Target, a CP12 domain-containing protein: MKTIDEHIQKDQSEIQDAKAQGNDAKVRHLTDEIHSLEEYKDHHPEDKHDPNALELFCDANPDEPECRVYDD

Starting design, an 85-residue minibinder: SEIKRLRKQAIKVLANLDSEGIAIRVLNLLEKAARLAGSSEARSRISSLRSMVKGFGGDSEEFQIYELDIVRRMMAILAILRAQQ

Computed backbone of the complex, before any changes:
Amino acid sequence: MKTIDEHIQKDQSEIQDAKAQGNDAKVRHLTDEIHSLEEYKDHHPEDKHDPNALELFCDANPDEPECRVYDD
Amino acid sequence: SEIKRLRKQAIKVLANLDSEGIAIRVLNLLEKAARLAGSSEARSRISSLRSMVKGFGGDSEEFQIYELDIVRRMMAILAILRAQQ
């Protein structure tokens, strides 16, 4: 079972590896993903599932028309 | 319209984005829509994003790191195509 908390924990571990490798771009992208995941968690406190990238995007951009119409 | 149908189809495939292969499928749908719309801007953005995705060489860990950025760029292309209908 994969949860949003497990995803955040994995990303936090991967940041340490990326820092050890000197991979600044990877650190930046992982940091951005963690912030997006934490924000999603704040907006959906009862929801423990691991959101996919579209769910993260639409949570951060709720007014985006494609986020409102992908339902059919 | 055919462009609208392709955009809707692209969003449905995009909702399950988890790999380079799925990303290429989304980009192929967007390219078809961009050609029909006559949008050189959308085609340029599609070409750039296709090159980035193919640059991962099928490396799933590398793809996962950039997955959110890929989705952001796909959504920007969709917005361009929506404005040009």

The site was mostly helical. It had a hydrophobic patch at target A53, L54 and F57, with the acidic E64 and E66 on one side. On the other side lay a polar surface that included target K10, D11, E14, K26, H29 and E33.

Binder helix 4 supplied most of the starting interface. Its L68, V71 and M75 covered the patch, I65 and Y66 lay against target H29, R72 paired with target D32, and R82 paired with target E64 and E66. From binder helix 1, R7 and I11 also reached target E66.

All structures and outcomes here were computed rather than measured, with each swap judged by how a structure predictor rated the interface.

## Mutant 1: V71T

Computed binding went up with V71T. The valine had touched target A53, L54 and F57, whereas threonine kept only A53 and L54, and binder E67 also lost contact with target A53. Threonine is similar in size but more polar, and the contacts did not explain the gain. This mutant became the working design.

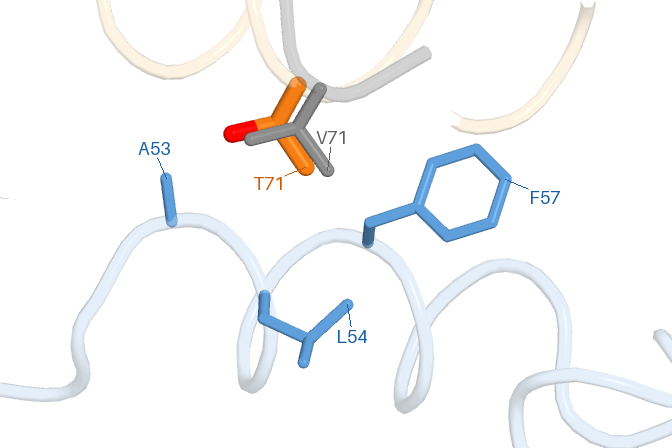
V71T beside target A53, L54 and F57, with the old side chain in gray, the new one in orange and target residues in blue. Each close-up shows one of several predicted models, with close polar atoms joined by dashes; only those that persist from model to model count as bonds in the text.

## Mutant 2: R72I and M75F

Together, R72I and M75F were predicted to be severely damaging. In the working design, R72 rested on target F57 and M75 fitted against target L54, F57 and E66. The mutant could not be placed reliably on the target, so there were no new contacts to read. A rigid ring may fit poorly where flexible methionine sat, but the pair did not separate the two swaps. Neither was kept.

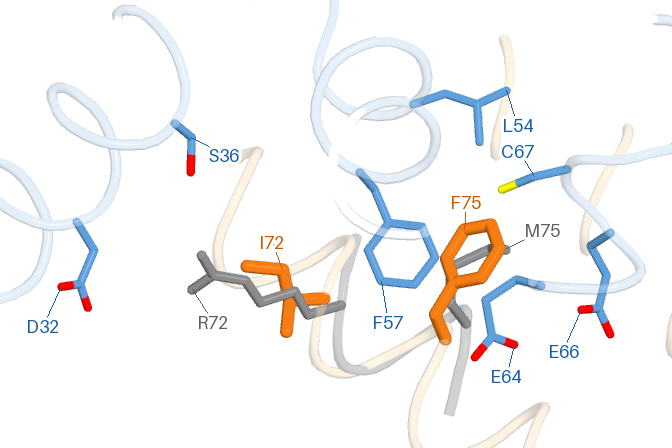
R72I and M75F with target D32, S36, L54, F57 and E66.

## Mutant 3: A15V and Y66D

The mutant with A15V and Y66D badly underperformed in silico and was dropped. A15 had only grazed target N52 and L54, while V15 made a backbone hydrogen bond to N52. Aspartate kept the tyrosine's contact with target H29 and added a hydrogen bond, but binder E62 lost its salt bridge to target K26. Extra negative charge may suit this acidic target poorly, though either swap could have been responsible.

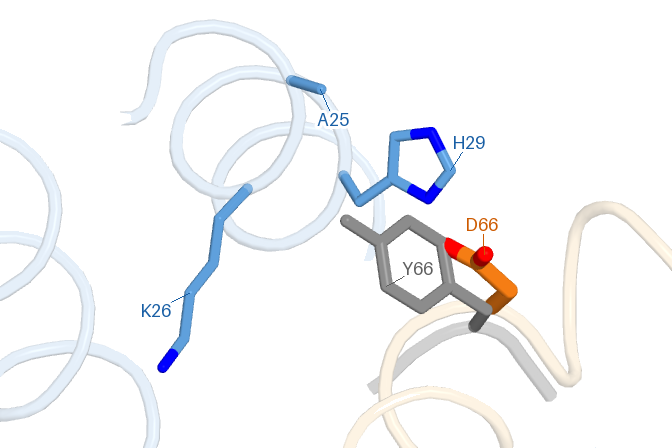
Y66D near target A25, K26 and H29.

## Mutant 4: A79Y

A79Y lowered computed binding, so alanine stayed. Both side chains made only glancing contact with target E66. Elsewhere, binder M75 came away from target L54, and binder R82 lost its salt bridge to target E64. The large ring seemed to disturb its neighbors while adding little itself.

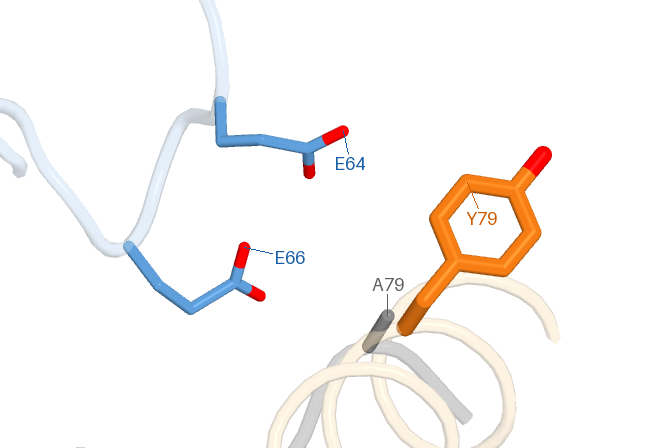
A79Y with target E64 and E66.

## Mutant 5: Q64R

Q64R was predicted to be advantageous and was carried forward. Glutamine had scarcely reached target K10 and E33. Arginine lay along target K10, hydrogen-bonded to H7 and formed salt bridges with D11, E14 and E33. Binder E61 also gained a salt bridge to target K10. A long, positive side chain reaching into a cluster of carboxylates was the likely source of the gain.

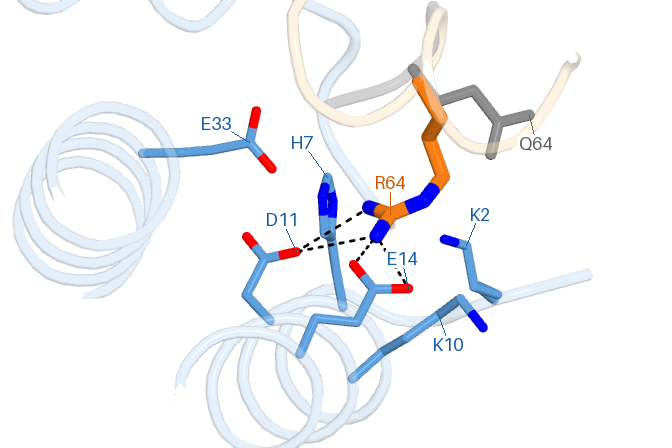
Q64R among target H7, K10, D11, E14 and E33.

## Mutant 6: T71M and M75V

Computed binding fell sharply with T71M and M75V, and both were discarded. M71 added target F57 to the threonine's contacts, while V75 kept target F57 and E66 but no longer reached L54. Binder E67 replaced L68 against target A53, and binder R82 lost its salt bridge to target E64. Moving the methionine one turn along the helix may have spoiled the fit, through too much bulk at binder position 71, too little reach at 75, or both.

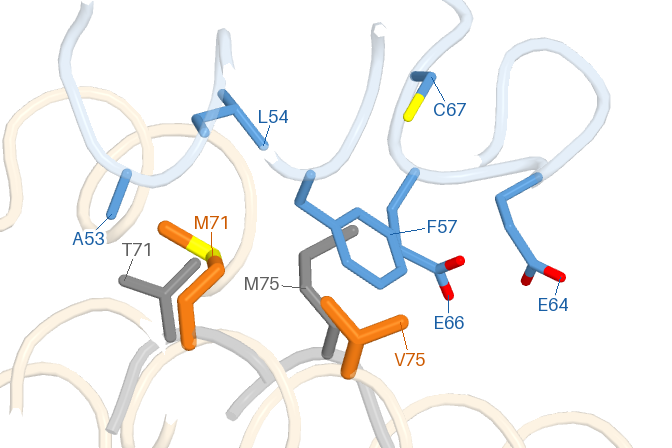
T71M and M75V against target A53, L54, F57 and E66.

## Mutant 7: R82S

R82S underperformed the working design in silico. Arginine had bridged to target E64 and E66 and leaned on P65, whereas serine just brushed E66. A new contact between binder L68 and target L56 did not make up the difference. Serine presumably lacked both the reach and the charge for this acidic edge, and R82 was retained.

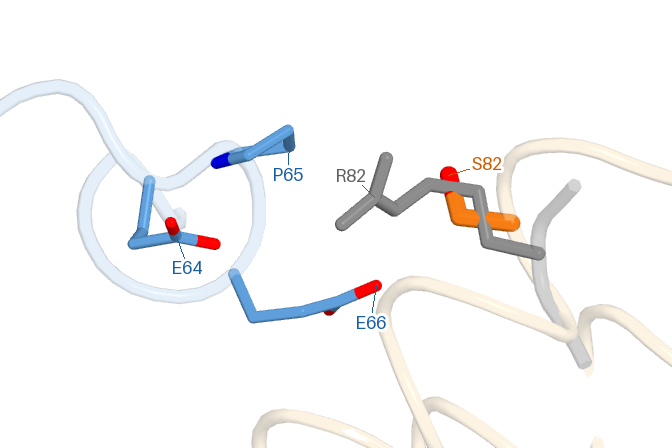
R82S beside target E64, P65 and E66.

## Mutant 8: Y66H

Y66H left computed binding about the same. Histidine lay against target H29 as tyrosine had, and added a hydrogen bond to it. Binder I65 shifted from target L30 to H29, and binder R64 stopped resting on target K10. The new hydrogen bond brought no net benefit, so the working design kept Y66.

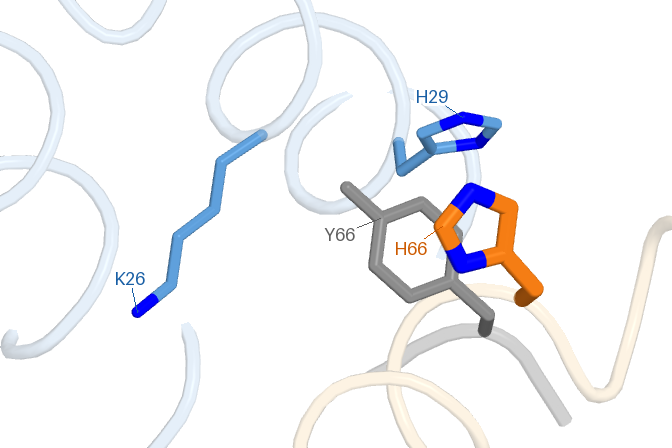
Y66H next to target K26 and H29.

## Mutant 9: I11L and D69N

With I11L and D69N, the design outperformed its parent in silico, and both swaps were kept. Each position held its existing contact, L11 with target E66 and N69 with target H29. Elsewhere, binder L68 gained target L56 and binder R72 hydrogen-bonded to target S36, while binder R64 lost its salt bridge to target E33. Removing a negative charge near an acidic target may have helped, as may leucine's greater preference for helices. Neither swap was tested alone.

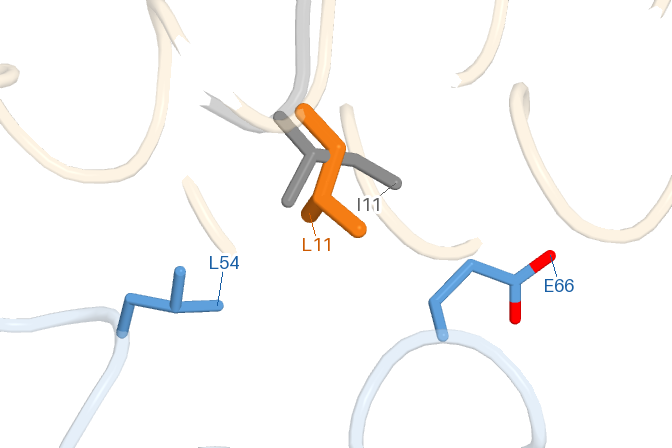
I11L with target L54 and E66.

## Mutant 10: E62D and R64M

E62D plus R64M caused a large drop in computed binding and was rejected. The shorter aspartate lost the salt bridge to target K26. Methionine gave up the arginine's contacts with target M1, H7, K10, D11 and E14, and only skimmed E33. Lost charge pairing was the probable cause, though the share due to each swap was unknown.

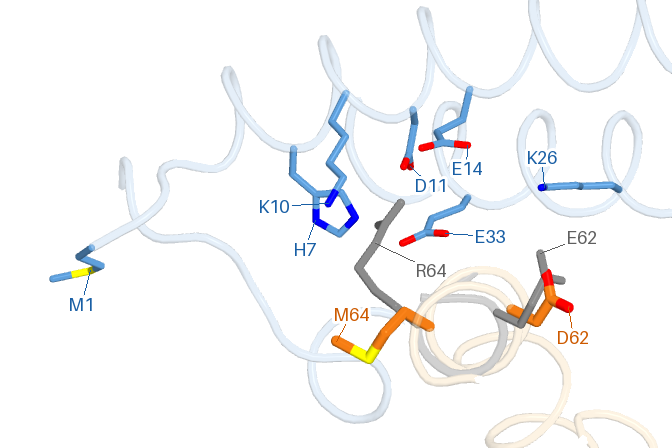
E62D and R64M with target H7, K10, D11, E14, K26 and E33.

## Mutant 11: I65A and Y66R

I65A and Y66R were predicted to be tolerated, with little change overall. Alanine still touched target K26 and L30, and arginine took over the contact with target H29. Binder E62 traded its salt bridge to target K26 for a hydrogen bond to N23, and binder R64 regained target E33. Binder E61 lost its pairing with target K10, and binder L68 left target E33. These shifts may have roughly cancelled, and the working design stayed as it was.

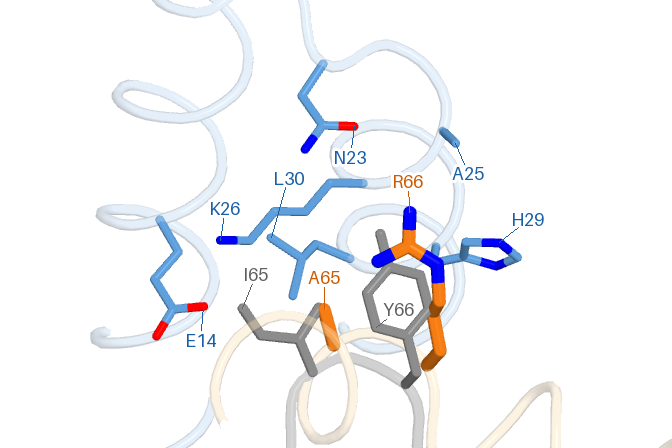
I65A and Y66R near target N23, K26, H29 and L30.

## Mutant 12: R82K

Computed binding went down with R82K. Lysine still touched target P65, but it paired with target D71 instead of E64 and E66. Binder L68 also lost target L56, and binder R72 lost its hydrogen bond to target S36. Positive charge alone was apparently not enough, perhaps because arginine's broad guanidinium group spans neighboring carboxylates better. Arginine stayed.

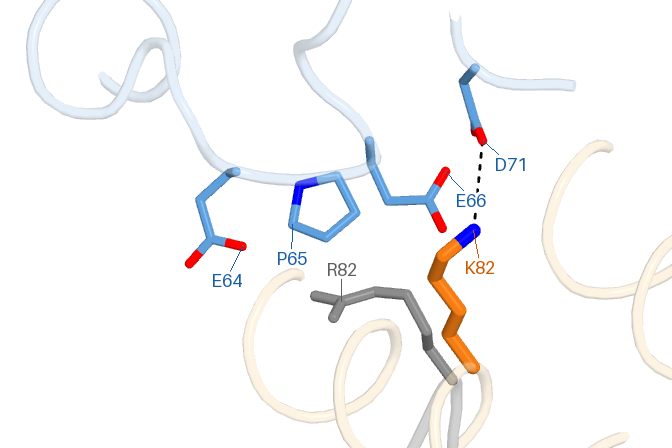
R82K among target E64, P65, E66 and D71.

## Mutant 13: R64Y and R82M

The combination of R64Y and R82M was predicted to be highly damaging and was not kept. Tyrosine lost the arginine's network around target H7, D11 and E14 and hardly touched E33. Methionine stayed on target P65 but could not form salt bridges with E64 and E66. Binder E62 also lost its pairing with target K26. The result suggested that neutral bulk could not stand in for charge at the two acidic ends of the site.

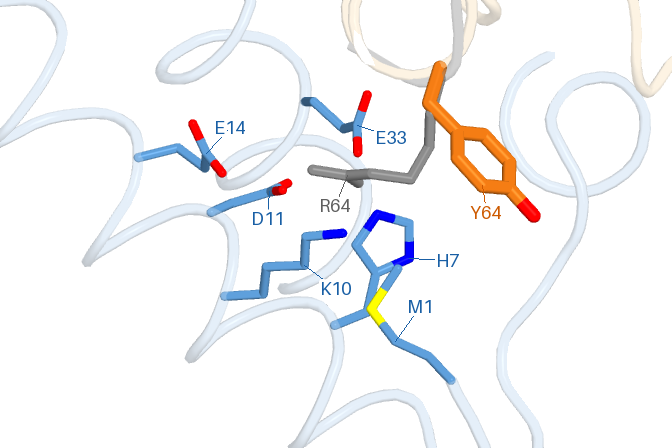
R64Y with target H7, K10, D11, E14 and E33.

## Mutant 14: R72T

R72T performed about as well as the working design in silico and was not adopted. Threonine kept the contact with target F57 but lost the salt bridge to target D32 and the hydrogen bond to S36. Those polar contacts seemed to contribute little. This also made M75F the likelier culprit in mutant 2, although isoleucine at binder position 72 was never tested alone.

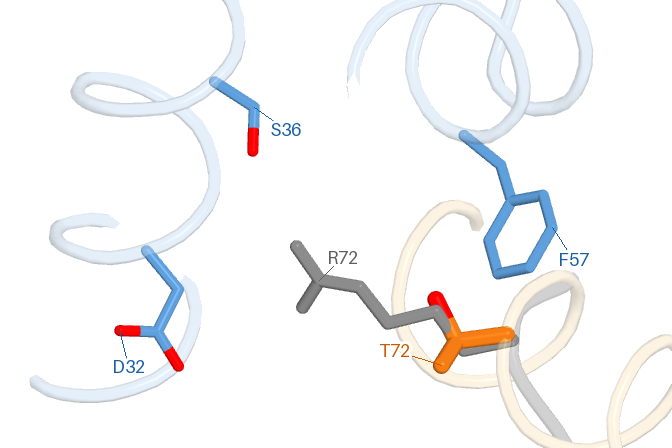
R72T beside target D32, S36 and F57.

## Mutant 15: R64Q

The reversion R64Q reduced computed binding. Glutamine again made only marginal contact with target K10 and E33. The hydrogen bond to target H7 and the salt bridges to D11 and E14 disappeared, as did the pairing of binder E61 with target K10. This single swap supported the reading of mutant 5 in a newer background, and R64 was retained.

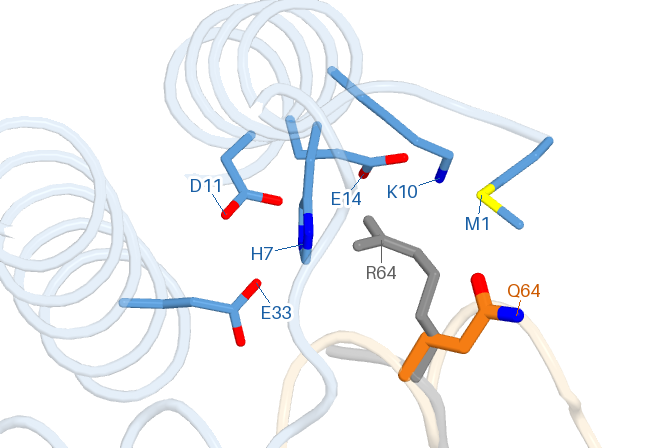
R64Q near target H7, K10, D11, E14 and E33.

## Mutant 16: R72K

R72K was predicted to be roughly neutral. Like threonine, lysine stayed on target F57 and let go of D32 and S36. The same substitution had been costly at binder position 82, so the value of arginine appeared to depend on its surroundings. The working design kept R72.

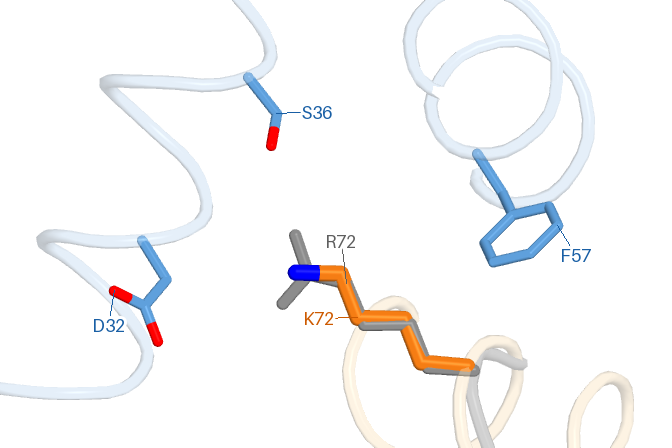
R72K with target D32, S36 and F57.

## The final design and what the predictions favor

The best design was mutant 9, which carried I11L, Q64R, D69N and V71T. It far outperformed the start in silico, and its interface was predicted with confidence.

Final sequence: SEIKRLRKQALKVLANLDSEGIAIRVLNLLEKAARLAGSSEARSRISSLRSMVKGFGGDSEEFRIYELNITRRMMAILAILRAQQ

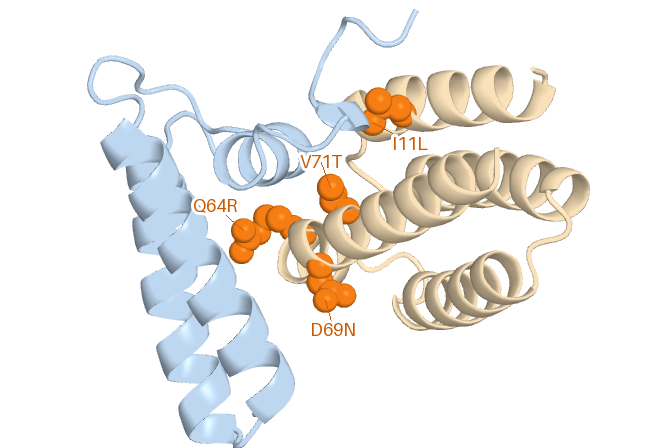
The whole final complex, with the target in pale blue, the binder in pale orange and the side chains that differ from the start as orange spheres.

The predictions favor a binder helix with a hydrophobic middle and an arginine toward each end. Binder R64 serves target H7, D11 and E14, and binder R82 serves target E64 and E66. Single swaps support both choices, and even lysine falls short at 82.

Between them, binder L68, T71 and M75 cover the patch around target A53, L54 and F57. Threonine is favored over valine at 71. Methionine looks safest at 75, as does glutamate at binder 62 facing target K26, although both were changed only in pairs. Binder L11 and N69 are favored together.

Binder positions 65, 66 and 72 are more forgiving: the predictions tolerate H66, A65 together with R66, and T72 or K72. They disfavor replacing either key arginine, a bulky tyrosine at 79, and the pairs R72I with M75F, T71M with M75V, and A15V with Y66D.